# A minibinder on the surface of an HxlR-type domain

The binder covers a patch of short helices and neighboring strands on an HTH hxlR-type domain-containing protein from Bowmanella. Small side chains lie in the helical part of this surface, with tyrosines, lysines and arginines around them. The binder has 83 residues and meets the patch mainly with its second helix.

Target sequence: MKPCPLHQALNVIGDKWSLLLLRDLLQGPKRYSAFCEQEGIPTNILAARLKRLQEAGLLTKQPYQQQPVRYEYLLTAKGAALLPAIQKLAEWGMAYTDSSTPPEAFFSLTAAQVQKAQAS

Starting binder: NNGGEIMSLEELIAEMMRLVNQKIATRRKIKAETSGRERARLKAELAEIWDAIGEVYMSVLDHHSEAETREFMRRIAEHKRRQ

Here is the predicted structure of the unmutated complex.
């Protein structure tokens, strides 16, 4: 019996951290340290989640330094395609929870703009 | 050509313990520092320590078994509790 599409999406991104990490990448590549500053995520969980999101094809890594090699993380086109879902969840959170207000530009962001931000 | 070799589990544990100790020391310096310029320099140093920590975790996840990864995590958690 195959799970429904929502169930399958949740198998990939249905934990507390995945969508927050993907949200953090909407503005372009980030180093591991940048995630540590923003979310308070335990670092062993952060590494494991980044690896799993990479295996799912939602993000990839690229070197930003060679000696020693250091990587930064960025969204793939597949990962960027989750932008409308992230925006709709944030809208729901604003309407129904005691939450902060994201910048207005967040809600007008497009997938094309997100993909362009990954290139530089 | 040591940069291409996979570190043993024990080498990764030792490296993580060093990095955790450096992280704690650097955080204490930031907390005590009153100069904005020096605090910014220390925060940049802390970010480099975090990036190195990330690479150690990724190496364990990429190159070691689930059982080895659990042992790594157990040893590091114990080390942190002693600090």
């Amino acid at each position: 019996m195959k799970p429904c599409p929502l169930h399958q999406a949740l198998n990939v991104i249905g934990d507390k951290w995945s969508l927050l990490l993907l949200r953090d990448l909407l503005q372009g590549p980030k180093r591991y340290s940048a995630f540590c500053e923003q979310e308070g995520i335990p670092t062993n969980i952060l590494a494991a989640r980044l690896k799993r999101l990479q295996e799912a094809g939602l993000l990839t890594k690229q070197p930003y330094q060679q000696q020693p090699v250091r990587y930064e993380y960025l969204l793939t086109a597949k990962g960027a395609a989750l932008l409308p879902a992230i925006q709709k969840l944030a809208e729901w959170g604003m309407a129904y929870t005691d939450s902060s207000t994201p910048p207005e530009a967040f809600f007008s962001l497009t997938a094309a703009q997100v993909q362009k931000a990954q290139a530089s | 050509n040591n940069g291409g070799e996979i570190m043993s589990l024990e080498e990764l544990i030792a490296e993580m313990m060093r990095l955790v100790n450096q992280k704690i020391a650097t955080r204490r310096k930031i907390k005590a520092e009153t100069s904005g310029r020096e605090r910014a320099r220390l925060k940049a140093e802390l970010a480099e320590i975090w990036d190195a920590i990330g690479e150690v975790y990724m190496s364990v996840l990429d190159h070691h078994s689930e059982a080895e990864t659990r042992e790594f995590m157990r040893r590091i958690a114990e080390h942190k509790r002693r600090q």

All structures and changes in binding described here are computed, not measured. Each design is compared with the incumbent, the best design up to that point.

## Along the binder's second helix

Binder Asp51 hydrogen-bonds to target Tyr64 and to the backbone and side chain of target Ser33, while binder Glu55 grazes target Val69, Arg70 and Tyr71. Is it true that D51P/E55S would boost predicted affinity?

No, it falls sharply, and no reliable bound arrangement emerges. Proline cannot make aspartate's hydrogen bonds and probably disturbs the helix, though the two edits cannot be judged separately.

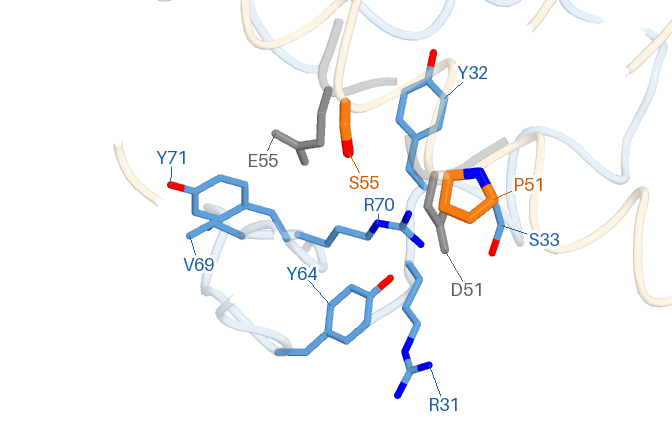
D51P/E55S near target Ser33, Tyr64, Arg70 and Tyr71, with old side chains in gray, new ones in orange and target residues in blue. Dashes in these pictures mark polar contacts in a single prediction; the text counts only contacts that most of the models share.

Binder Gly54 lightly touches target Tyr32, and Lys80, in the binder's third helix, just reaches target Thr43. Does G54S/K80E gain or lose affinity?

It is predicted to lose affinity. Ser54 rests against target Tyr32, Glu80 has no lasting contact, and binder Met58 leaves target Lys51. New salt bridges from binder Glu48 and Asp51 to target Arg31 do not rescue the design. Space at position 54 may be tight, but the charge reversal could also be responsible.

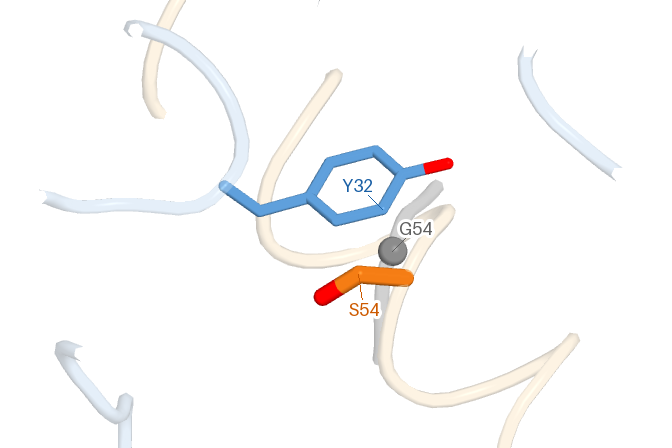
G54S beside target Tyr32.

Binder Asp62 forms a salt bridge with target Lys51. After D62E, does predicted binding go down?

No, it stays about level, and the incumbent keeps Asp62. The longer Glu62 lies against target Lys51 and pairs with target Lys61 instead, apparently trading one salt bridge for another of similar worth.

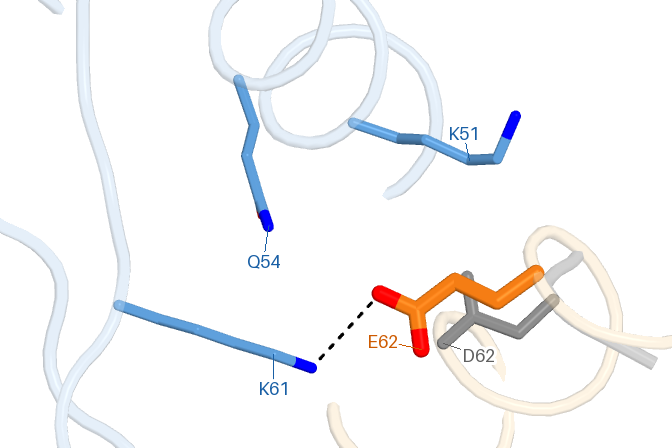
D62E with target Lys51, Gln54 and Lys61.

D51I puts a hydrophobic side chain where the binder's aspartate bonds to target Ser33 and Tyr64. Is the prediction a stronger binder, a weaker binder or no change?

A much weaker binder, which cannot be placed on the target with confidence. Isoleucine's side chain accepts no hydrogen bonds, and its branching near the backbone probably suits this polar site poorly.

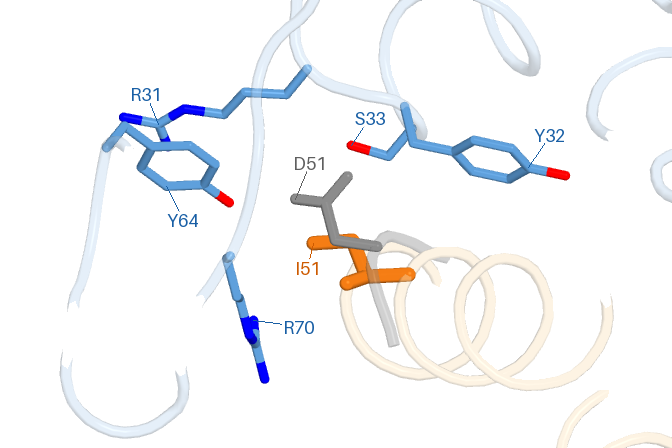
D51I among target Arg31, Tyr32, Ser33, Tyr64 and Arg70.

Binder Gly54 skims target Tyr32, and Met73, in the binder's third helix, leans on target Asn44. Does G54F/M73L lose affinity?

Yes, the predicted loss is large, and no dependable complex forms in the model. A phenyl ring may not fit where glycine lets the helix approach closely, although Leu73 could share the blame.

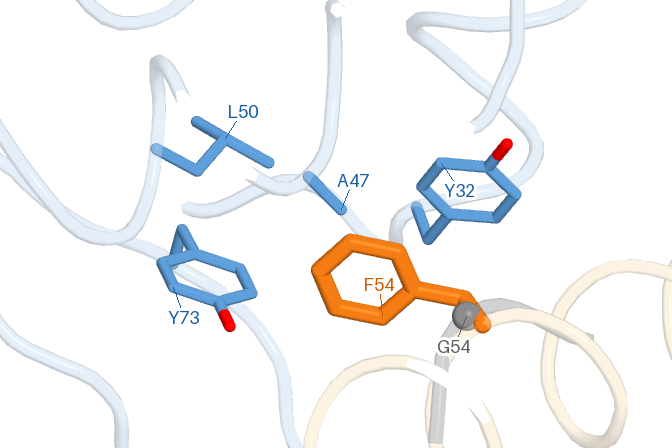
G54F with target Tyr32, Ala47, Leu50 and Tyr73.

D51E lengthens the binder's acidic side chain that bonds to target Ser33 and Tyr64. True or false: would this raise predicted affinity?

True, it rises, and this design becomes the incumbent. Glu51 gives up target Tyr64 but keeps the bonds to Ser33, adds one to the Tyr32 backbone, and contacts Tyr32 and Arg70. Binder Glu48 gains a salt bridge with target Arg70, and binder Met58 shifts from target Lys51 to Leu50. The extra reach probably seats the carboxylate better against the target's backbone NH groups.

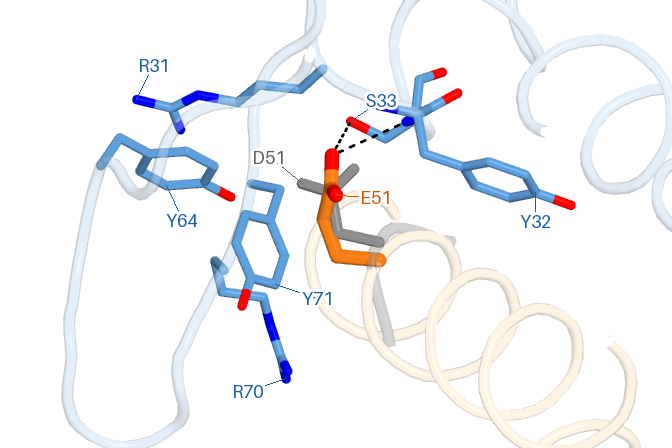
D51E with target Tyr32, Ser33, Tyr64 and Arg70.

## Around target Cys36, Arg70 and Lys51

Binder Trp50 covers target Ser33, Cys36 and Thr43, while binder Ala52 brushes target Arg70. Is W50R/A52V expected to gain or lose affinity?

It is expected to lose a great deal. Arg50 keeps only target Ser33, and Val52 still scarcely meets target Arg70. Binder Glu51 and Glu55 lose their packing against target Arg70 and Tyr71, respectively, and binder Tyr57 loses a hydrogen bond to target Thr43. Removing the broad ring plausibly loosens the whole helix, though valine may contribute.

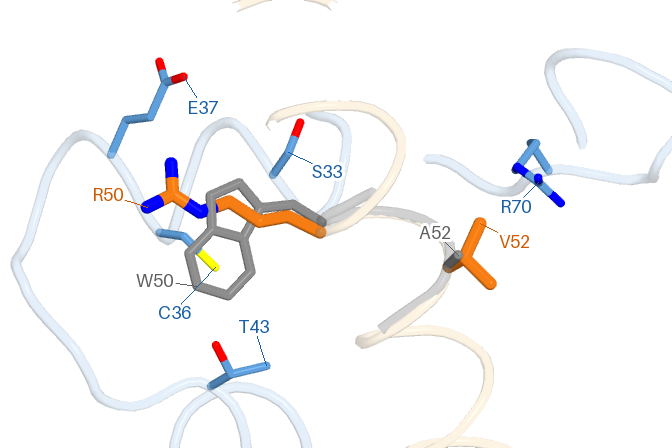
W50R/A52V with target Ser33, Cys36, Glu37, Thr43 and Arg70.

With A52V alone, replacing the binder alanine at the fringe of target Arg70, does binding go down?

Yes, predicted binding weakens, though less than with the pair, which suggests that W50R does harm of its own. Val52 remains marginal to the interface, while binder Glu55 leaves target Tyr71 for a salt bridge with target Arg70. That exchange may be unfavorable, and valine also suits helices less well than alanine.

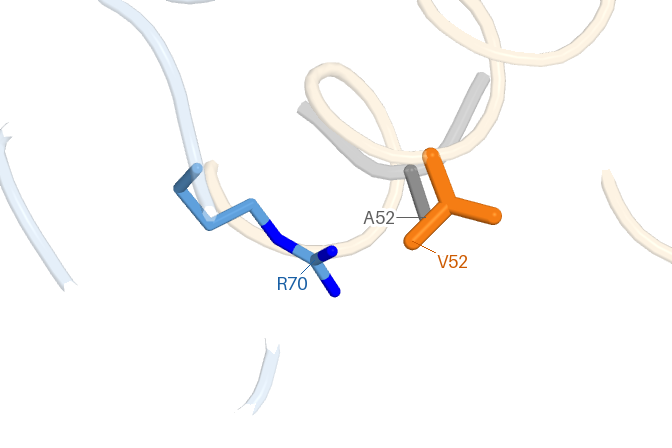
A52V beside target Arg70.

Binder Glu48 pairs with target Arg70, and binder Glu55 rests on target Tyr71. Where does E48A/E55M belong: stronger, weaker or unchanged?

Far weaker, by prediction. Ala48 hardly reaches target Arg70, while Met55 preserves the contact with target Tyr71. Removing two negative charges near an arginine is a likely cause, but neither edit is isolated.

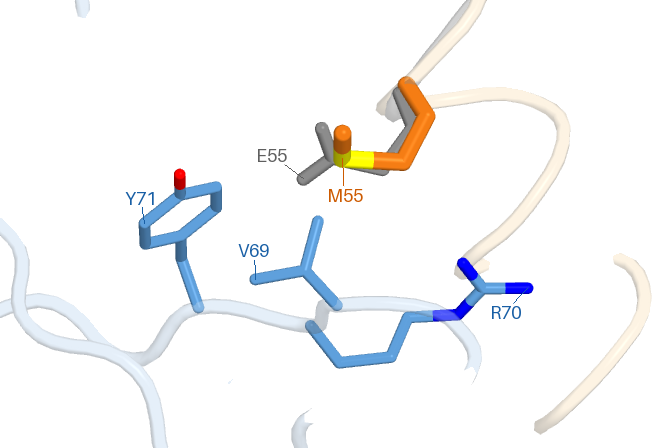
E55M with target Val69, Arg70 and Tyr71.

Binder Leu61 sits against target Ala47, Ala48 and Lys51. Does L61I cost affinity?

Yes, predicted affinity drops steeply. Ile61 keeps the target alanines but loses Lys51, and binder Met58 picks up target Tyr73. Leucine's shape may fit better than a side chain branched near the backbone, though such modest contact changes hardly explain the size of the loss.

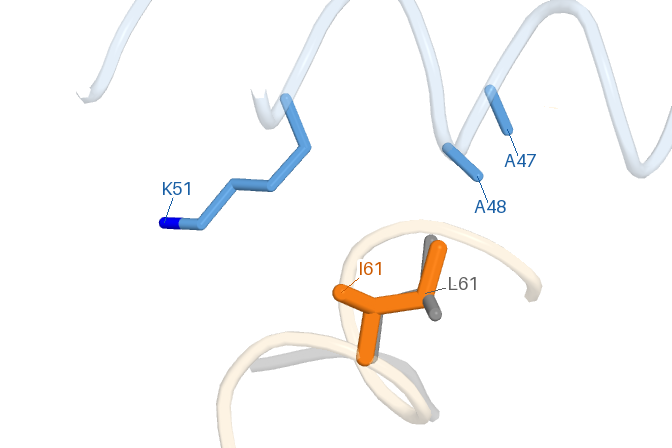
L61I with target Ala47, Ala48 and Lys51.

## The binder's periphery and contact face

Neither Glu5, in a binder loop, nor Lys23, in its first helix, has a steady contact with the target. Is it true that E5K/K23E would boost affinity?

Yes, predicted affinity goes up, and both edits join D51E in the incumbent. Neither new residue holds on to the target, and net charge is unchanged. Binder Trp50 gains target Glu37 and loses Thr43, binder Leu61 leaves target Ala48, and the bridge from binder Glu48 to target Arg70 disappears. These contacts do not explain the gain, and neither edit can be credited alone.

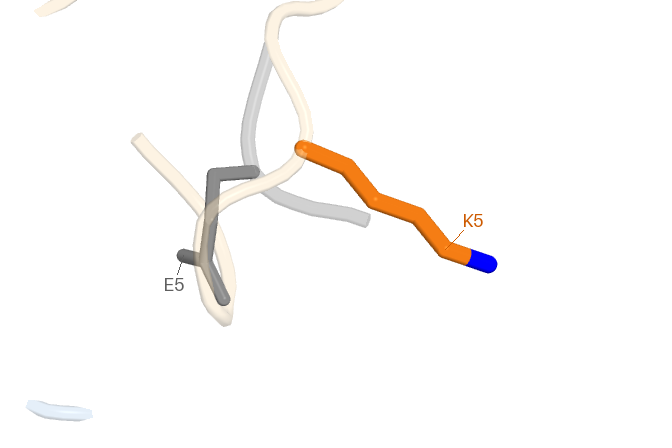
E5K, with no target residue near enough to be drawn.

Binder Ile53 contacts target Thr43, and binder Glu55 lies on target Tyr71. Does I53Y/E55Q gain or lose against the incumbent?

It loses heavily in predicted affinity. Tyr53 still meets target Thr43, while Gln55 leaves target Tyr71 and hydrogen-bonds to Arg70 and the Val69 backbone. Binder Glu48 also regains its salt bridge. Crowding at position 53 or the missing charge at 55 may outweigh these new bonds.

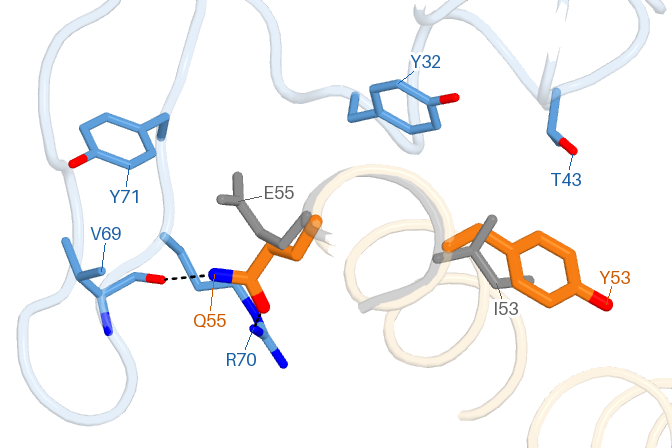
I53Y/E55Q with target Thr43, Val69, Arg70 and Tyr71.

Binder Leu61 now touches target Ala47 and Lys51. After L61A, is binding reduced?

Yes, modelled binding goes down. Ala61 touches only target Lys51, and binder Met73 comes away from target Asn44. Alanine is probably too short to fill the space against this target helix.

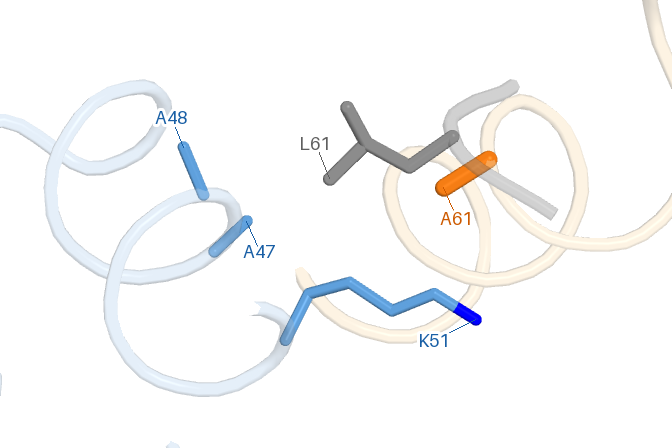
L61A with target Ala47, Ala48 and Lys51.

Binder Glu51 hydrogen-bonds to target Ser33 and lies along target Arg70. Does E51M count as stronger, weaker or unchanged?

It is a weaker binder in the prediction. Met51 spreads over target Arg31, Tyr32, Ser33, Tyr64 and Arg70 without hydrogen bonds, and binder Glu55 loses target Tyr71. Wider packing apparently cannot replace a carboxylate's hold on the target serine.

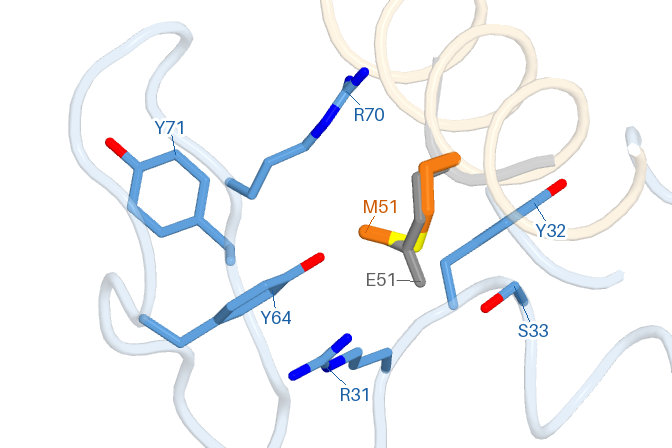
E51M among target Arg31, Tyr32, Ser33, Tyr64 and Arg70.

Binder Glu55 rests on target Tyr71, and binder Leu61 on target Ala47 and Lys51. Does E55D/L61E lose affinity?

Yes, computed affinity is lost. Asp55 turns to a salt bridge with target Arg70, and Glu61 retains only target Lys51. Despite new polar contacts elsewhere, binder Met58, Asp62 and Met73 lose their respective links to target Ala47, Lys51 and Asn44. A charge at position 61 may unsettle this end of the interface, though the shorter acid at 55 could also matter.

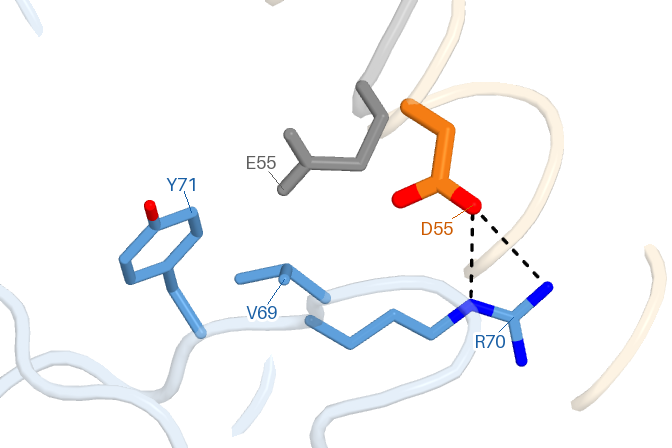
E55D with target Val69, Arg70 and Tyr71.

## The binder's aromatic side chains

Binder Trp50 now spans target Tyr32, Ser33, Cys36 and Glu37. True or false: would W50Q improve predicted affinity?

False, it declines. Gln50 keeps target Ser33 and Cys36 and hydrogen-bonds to Glu37, but no longer reaches Tyr32. As with arginine, a flexible polar side chain seems a poor substitute for the large, flat ring.

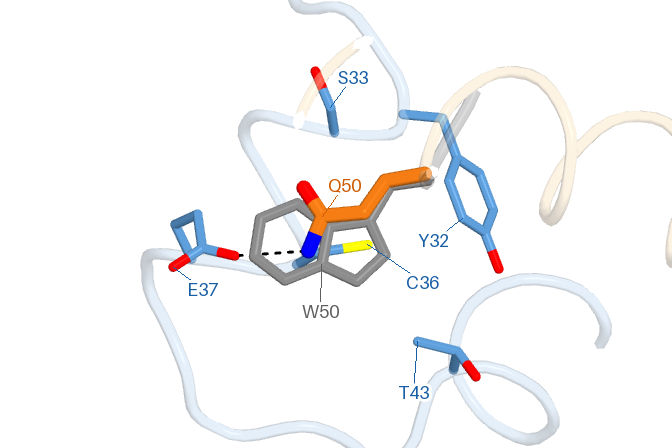
W50Q with target Tyr32, Ser33, Cys36 and Glu37.

Binder Tyr57 hydrogen-bonds to target Thr43 and lies across target Thr43, Asn44 and Ala47. Does Y57W gain or lose affinity?

Neither: predicted affinity is roughly conserved, and the incumbent keeps tyrosine. Trp57 makes the same contacts, suggesting that either ring serves. Elsewhere, the binder gains contacts with target Arg70 and Ala48 and loses others with Tyr71 and Asn44, which may balance out.

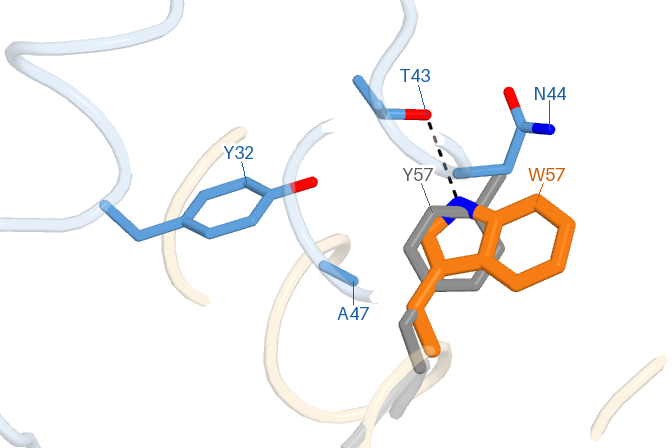
Y57W with target Tyr32, Thr43, Asn44 and Ala47.

## The whole interface

The best design overall carries E5K/K23E/D51E and is predicted to bind far better than the start, with a confidently modelled interface.

Final binder: NNGGKIMSLEELIAEMMRLVNQEIATRRKIKAETSGRERARLKAELAEIWEAIGEVYMSVLDHHSEAETREFMRRIAEHKRRQ

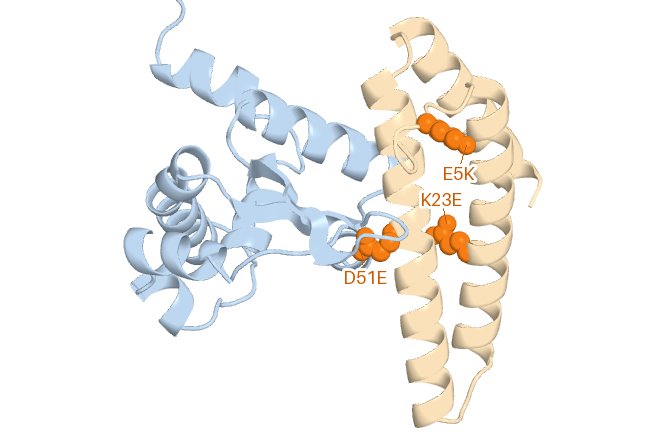
The final complex, with the target in pale blue, the binder in pale orange and the side chains that differ from the start as orange spheres.

What does this target want from a binder? The predictions favor a helix with an acid at position 51, preferably glutamate, bonded to the backbone and side chain of target Ser33. They favor tryptophan at binder position 50, over target Ser33 and Cys36, and leucine at 61, against target Ala47 and Lys51. Binder position 57 accepts tyrosine or tryptophan, and 62 accepts either acid. Binder Ile53, Met58 and Met73 supply further hydrophobic contact. Keeping binder Gly54 and Glu55 looks prudent, though that evidence comes only from paired edits. The distant binder pair Lys5 and Glu23 is also favored, for unclear reasons.

The predictions argue against nonpolar residues at binder position 51, flexible polar ones at 50, valine at 52, and shortening or rebranching Leu61. An added salt bridge or hydrogen bond is no assurance of better predicted binding, especially when existing packing is lost along the way.